# A minibinder for a nicotinamide-nucleotide adenylyltransferase

The target, nicotinamide-nucleotide adenylyltransferase from the TACK group of archaea: MDGLLIGRFQPFHLGHLDAVLFGLSRTENLFIGIGSSNKSNERKNPFSAEERTEMIISSIESSMIDRLKIFDIPDVDNHEKWTFEIDQIVPKYDVVFSNDEFTKTLFERRKIDVIPVVLKDREKFSGTNIRNLITDDKNWQDLVPRGTRKVLDKINAIERLKNL

The starting binder, of 88 residues: QRLAGLSPEEARFYYEVMRRKYAESPEQREREEAVRATEAEVEAFRAFLEARGIEPADLDDMEEDDEDAEALRQYARKMAALEDRRNQ

Predicted structure:
């Protein structure tokens, strides 16, 4: 059984890591879709798909990497087309891991099972909160995996966010 | 930038899912699932999105603490209240 997990990962944080590890525990292979992959260098989407991919790969133990495959999912102009466009990009998957109501509705219309992921401290582990903390350089390091921290340091994310 | 306007059918989809996503109780969620939105409600929602600059594609990846998510919660609350008054 193979699974799909889609997110923006702006940036990849500990809540996302928990979701990825959950998906890996339930599947043989996990496909990760980088949503809005065509967006970067803007307030809500500061990091490129390549940077987000590096955050994920650097945060996963090497023993699990071969079971993880990452794909860019660009935005489309019609949300109902979205799941069909995903099928043109990712290999065959049997289930989707998501807590998002729009994602759930669209995949369930196609008779694809959507498995909820249990998340703790939703406010603490949100991309908006973390981006704000990075901008202010306040206690953001504890909210992201070390792999994400390495990428954010390398690209000087604080300066990037302040200038957006 | 969108090249074409949001179709009535697309706007209906986003509005009906938005009402369900931001329902504040299981009872409200059940009502929002059972009651088809009127054309006026759908058009009002489309205008709301346009006025705030919310792209339809962003709705499925909107984080809970996003300021647009708060605006959508407030919008859903308002529309549920209007719906309740019409049903009395």
């Amino acid at each position: 059984m193979d699974g799909l997990l889609i997110g923006r990962f702006q940036p990849f944080h500990l809540g996302h890591l928990d979701a990825v590890l959950f998906g890996l525990s339930r599947t043989e292979n996990l496909f990760i879709g980088i949503g809005s992959s065509n967006k970067s260098n803007e307030r809500k989407n500061p990091f490129s798909a390549e940077e987000r991919t590096e955050m994920i790969i650097s945060s996963i133990e090497s023993s699990m990497i071969d079971r993880l495959k990452i794909f860019d999912i660009p935005d489309v102009d019609n949300h109902e087309k979205w799941t069909f466009e995903i099928d043109q990009i990712v290999p065959k998957y049997d289930v989707v891991f998501s807590n998002d109501e729009f994602t759930k509705t669209l995949f369930e219309r196609r008779k694809i099972d959507v498995i909820p992921v249990v998340l703790k401290d939703r406010e603490k582990f949100s991309g908006t909160n973390i981006r704000n903390l990075i901008t202010d350089d306040k206690n953001w390091q504890d909210l992201v995996p070390r792999g994400t921290r390495k990428v954010l340091d390398k690209i000087n994310a604080i300066e990037r966010l302040k200038n957006l | 930038q969108r090249l074409a306007g949001l179709s009535p059918e697309e706007a209906r989809f986003y509005y009906e899912v938005m009402r369900r996503k931001y329902a504040e109780s299981p009872e409200q969620r059940e009502r929002e699932e059972a009651v088809r939105a009127t054309e006026a409600e759908v058009e009002a929602f489309r205008a709301f999105l346009e006025a705030r600059g919310i792209e339809p594609a962003d709705l499925d990846d909107m984080e809970e603490d996003d300021e647009d998510a708060e605006a959508l919660r407030q919008y859903a609350r308002k529309m549920a209240a209007l719906e309740d008054r019409r049903n009395q």

The binder's first helix lies against target His79, Phe102, Thr105 and Leu106, while binder Arg20, Lys21 and Arg29 pair with the target's Asp100 and Glu101. An acidic binder loop and the start of the fourth helix meet the target's basic Arg8, Lys39, Lys44 and Arg131, along with its Ser126–Thr128 segment.

All structures and binding outcomes here are computational predictions, not measurements.

## Ser25→Thr

Binder Ser25 sits in a loop and has no consistent contact with the target. The change is predicted to be neutral. Threonine finds no partner either, which probably explains the indifference, and serine stays.

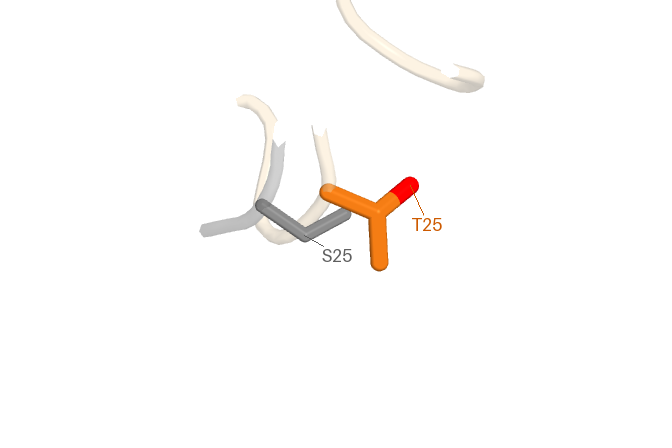
Ser25→Thr, with the old side chain gray and the new one orange; target residues, blue in close-ups, are too distant to appear here. These views use one predicted model apiece and draw its polar contacts as dashes; only those that persist from model to model count as bonds in the text.

## Glu10→Arg

Glu10, in the binder's first helix, hydrogen-bonds to target Asn78 and lies near the like charge of target Glu80. Arginine is predicted to impair binding severely, and the variant cannot be placed reliably. Losing the Asn78 bond or adding bulk may outweigh any attraction to Glu80.

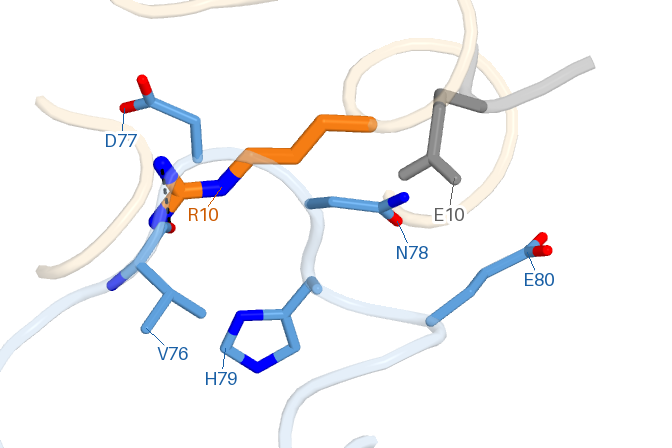
Glu10→Arg beside target Asn78, His79 and Glu80.

## Glu63→Asn

Binder loop residue Glu63 forms salt bridges with target Arg8 and Arg131, rests against Gly127, and hydrogen-bonds to the side chain and backbone of Thr128. Asparagine is predicted to leave binding about the same and is not kept. It only grazes target Asn99, Asp100, Arg122 and Ser126, which suggests that glutamate's salt bridges bring little net benefit.

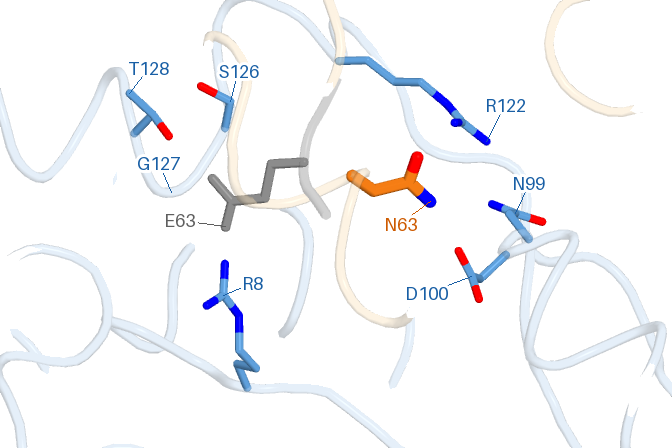
Glu63→Asn among target Arg8, Asn99, Asp100, Arg122 and Ser126–Thr128.

## Glu63→Leu

This variant replaces the same glutamate, with its salt bridges and bonds to target Thr128, by a hydrocarbon side chain. The change is predicted to be deleterious. The binder shifts, and its Leu63 lies against target His13, His16 and Leu119. Since uncharged asparagine is tolerated, lost polarity is a likelier cause than lost charge.

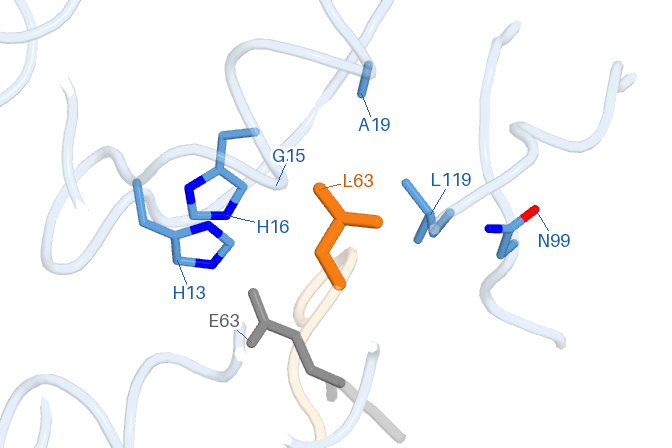
Glu63→Leu near target His13, His16 and Leu119, with the old binder superposed on the new pose.

## Arg85→Glu

Arg85, in the binder's fourth helix, makes no lasting target contact. Reversing its charge is predicted to impair binding. Glu85 has no partner either, and although binder Glu9 now approaches the like charge of target Glu80, the contacts offer no clear explanation.

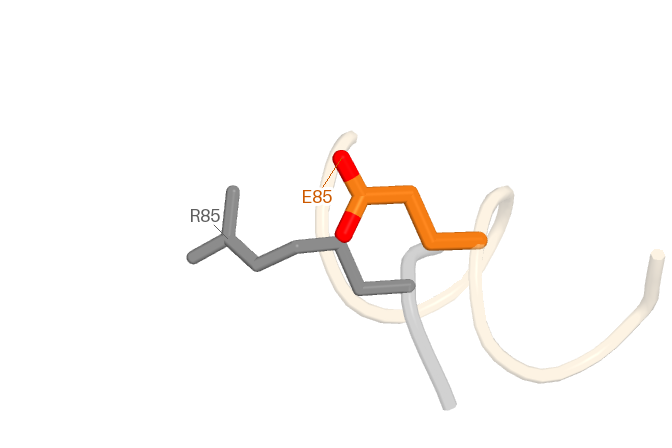
Arg85→Glu, with no target residue near enough to be drawn.

## Arg20→Trp

From the first helix, binder Arg20 forms a salt bridge with target Glu101 and a hydrogen bond with Thr105. Tryptophan is predicted to be strongly deleterious, and no dependable binding mode emerges. The rigid, uncharged ring presumably cannot replace arginine's polar interactions.

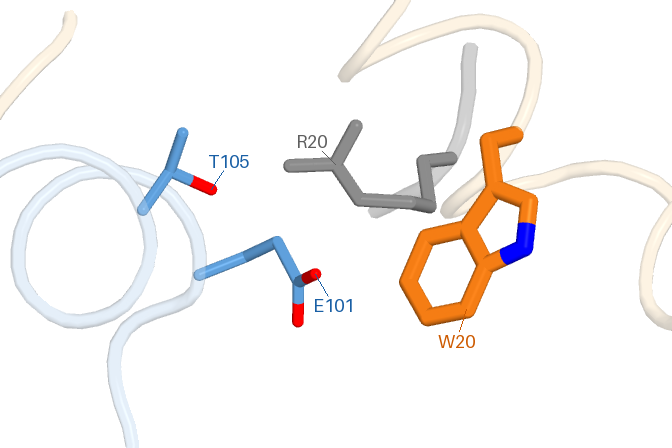
Arg20→Trp beside target Glu101 and Thr105, with the variant superposed on the earlier pose.

## Asp65→Gln

In the binder's acidic loop, Asp65 hydrogen-bonds to target Ser126 and touches Thr128. Glutamine is predicted to make little difference to binding. It rests against Ser126 without the hydrogen bond, so that bond seems dispensable. Aspartate stays.

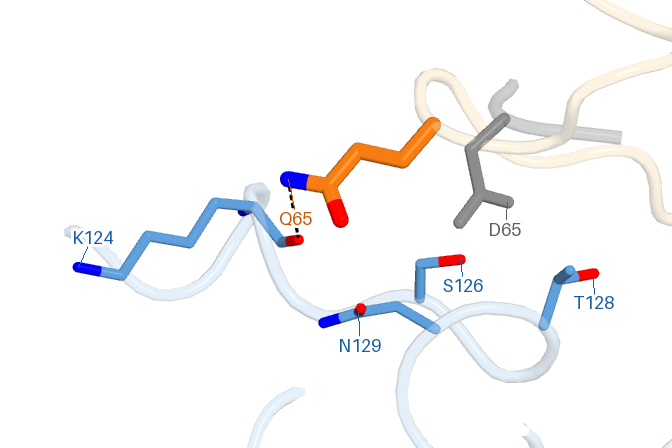
Asp65→Gln near target Lys124, Ser126, Thr128 and Asn129.

## Lys21→Arg

Lys21, in the binder's first helix, lies against target Glu101 and Phe102 and pairs with Asp100. Arginine is predicted to impair binding greatly, leaving the binder's placement uncertain. Charge is conserved, so the broad guanidinium group may fit poorly where lysine's slender chain lies.

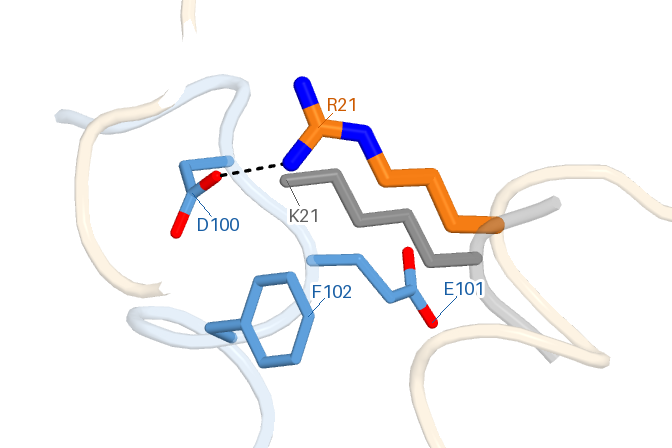
Lys21→Arg beside target Asp100, Glu101 and Phe102.

## Asp60→Glu

Binder loop residue Asp60 rests against target Phe102. Lengthening it by one methylene is predicted to be neutral. Glu60 touches the same ring with the same charge, apparently offering nothing new. The starting sequence remains the best design so far.

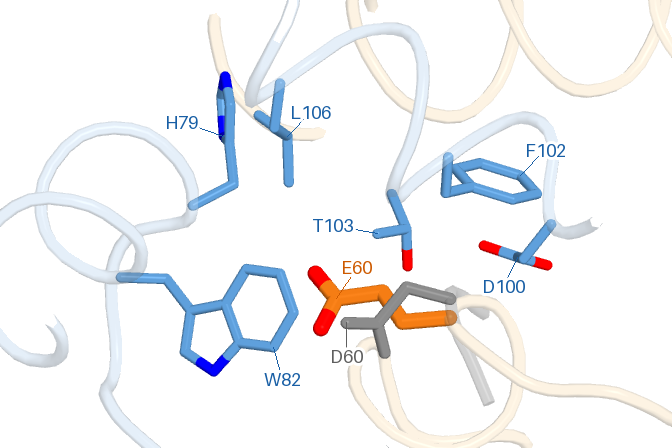
Asp60→Glu near target Trp82, Asp100 and Phe102.

## Glu63→Asp

This change shortens the binder glutamate that bridges target Arg8 and Arg131 and bonds to Thr128. It is predicted to improve binding. Asp63 gives up both salt bridges but nestles against target Ser126–Thr128, hydrogen-bonding to the backbone of Gly127 and Thr128 and to the Thr128 side chain. These two residues begin a helix, where exposed backbone NH groups probably suit a short carboxylate.

Elsewhere, binder Tyr14 gains a hydrogen bond to target His79, and binder Asp61 loses its salt bridge to target Arg8 while its backbone bonds to target Asp100. This variant becomes the best design so far.

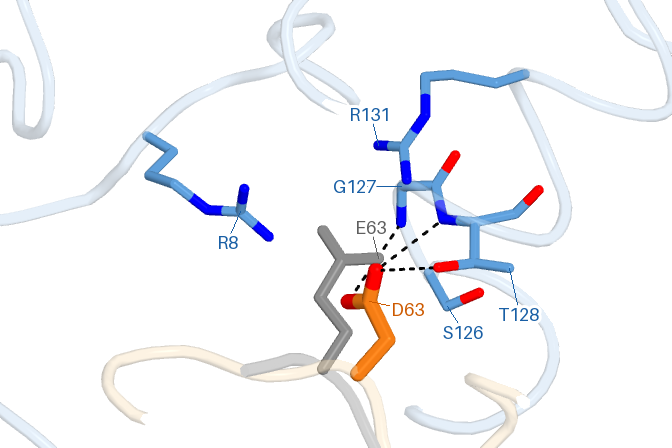
Glu63→Asp with target Arg8, Ser126–Thr128 and Arg131.

## Asp61→Leu

Binder loop residue Asp61 now hydrogen-bonds to the backbone of target Arg8, and through its own backbone to target Asp100. Leucine is predicted to be deleterious. It contacts target Ile6, Arg8, Gly35 and Trp82, while binder Phe13 and Asp63 lose touch with target Phe102 and Ser126, respectively. The new packing apparently fails to repay these losses and the missing bond to Arg8.

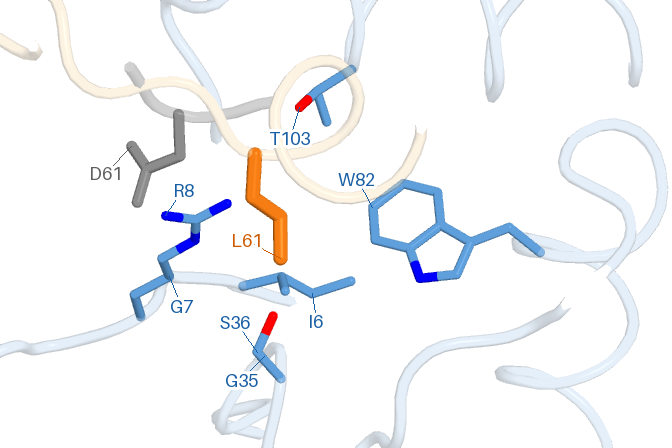
Asp61→Leu among target Ile6, Arg8, Gly35 and Trp82.

## Phe13→Asp

Phe13, in the binder's first helix, sits against target Phe102, Thr105, Leu106 and Arg109. Aspartate is predicted to impair binding sharply, and the modelled complex becomes unreliable. The likely cost is twofold: a large nonpolar surface disappears, and a charge faces a mostly hydrophobic patch.

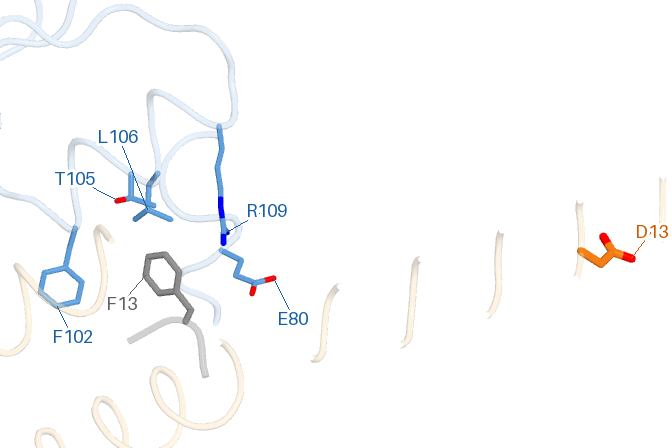
Phe13→Asp near target Phe102, Thr105, Leu106 and Arg109, with the variant overlaid on the earlier pose.

## Asp61→Ala

Alanine truncates binder Asp61, the residue bonded to target Asp100 and the Arg8 backbone. The change is predicted to be highly deleterious, with no trustworthy arrangement of the two proteins. Alanine offers neither aspartate's side-chain hydrogen bond nor leucine's bulk, which may be why it fares worse than both.

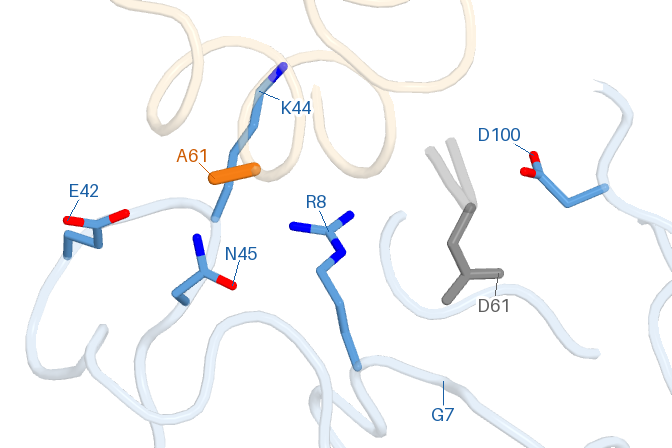
Asp61→Ala near target Gly7, Arg8 and Asp100, with the variant superposed on the earlier pose.

## Arg29→Asn

Arg29, in the binder's second helix, pairs with target Glu101 close to the positive charge of target Lys104. Asparagine is predicted to impair binding severely, and the binder has no well-defined position. A short, neutral amide cannot keep the salt bridge, which seems to matter more than repulsion from Lys104.

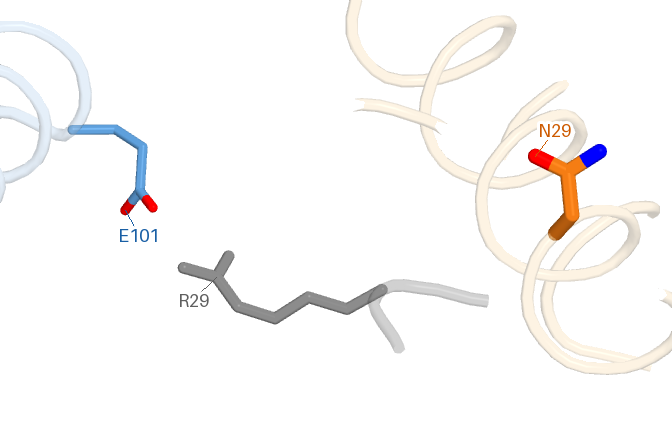
Arg29→Asn opposite target Glu101, with the variant overlaid on the earlier pose.

## Asp60→Leu

In the best design so far, loop residue Asp60 lies near the like charge of target Asp100. Leucine is predicted to be beneficial. It settles against target Trp82 and Phe102, probably both relieving repulsion and covering aromatic surface in a way that glutamate cannot.

Binder Lys21 gains contact with target Phe102 as binder Phe13 loses it. The hydrogen bonds from binder Tyr14 to target His79 and from binder Asp61 to the target Arg8 backbone also disappear. The change is carried forward alongside Glu63→Asp.

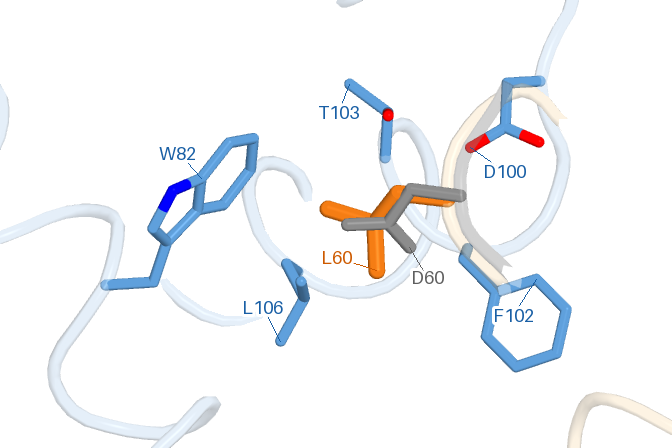
Asp60→Leu with target Trp82, Asp100 and Phe102.

## Asp61→Leu beside Leu60

Binder Asp61 now touches target Asp100 and bonds to it through its own backbone, with the two negative charges close together. Here leucine is predicted to be neutral, and it is not kept. Leu61 lies against target Gly7 and Arg8, its backbone bonding to the latter, and binder Asp63 gains a salt bridge to Arg8. The same change may cost less than before because aspartate's bond to the Arg8 backbone is already gone.

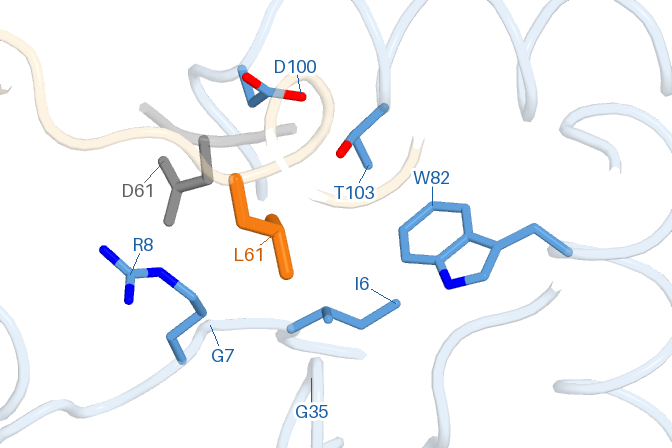
Asp61→Leu near target Gly7, Arg8 and Asp100.

## The final design: Asp60→Leu/Glu63→Asp

The best design overall carries two loop changes, which together are predicted to improve binding greatly over the start.

Final sequence: QRLAGLSPEEARFYYEVMRRKYAESPEQREREEAVRATEAEVEAFRAFLEARGIEPADLLDMDEDDEDAEALRQYARKMAALEDRRNQ

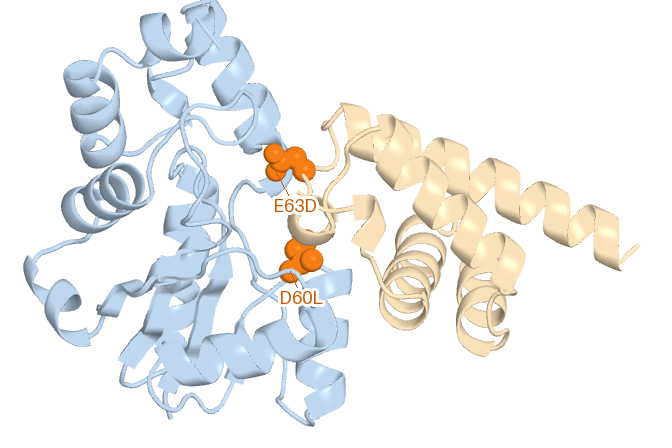
The final complex, with the target pale blue, the binder pale orange and the side chains of Asp60→Leu/Glu63→Asp as orange spheres.

## What the target wants from a binder

The predictions favor a nonpolar center around target Phe102. Binder Phe13, Tyr14 and Val17 cover this region from the first helix, and Leu59 and Leu60 from the loop. Position 13 does far better with phenylalanine than aspartate, and position 60 prefers leucine, which also reaches target Trp82, to an acid.

Beside this center, the target's Asp100 and Glu101 call for positive partners of suitable shape: arginine at binder positions 20 and 29, and lysine at 21. At binder position 63, a short acid bonded to the target's Gly127–Thr128 backbone is favored over a longer one with salt bridges. Aspartate suits position 61, where leucine is tolerated only beside Leu60.

The changes tried at binder positions 25 and 65 matter little. Those to avoid, according to the predictions, are disturbing the three basic residues, or placing arginine at 10, aspartate at 13, alanine at 61, leucine at 63 or glutamate at 85, even though the last lies outside the interface.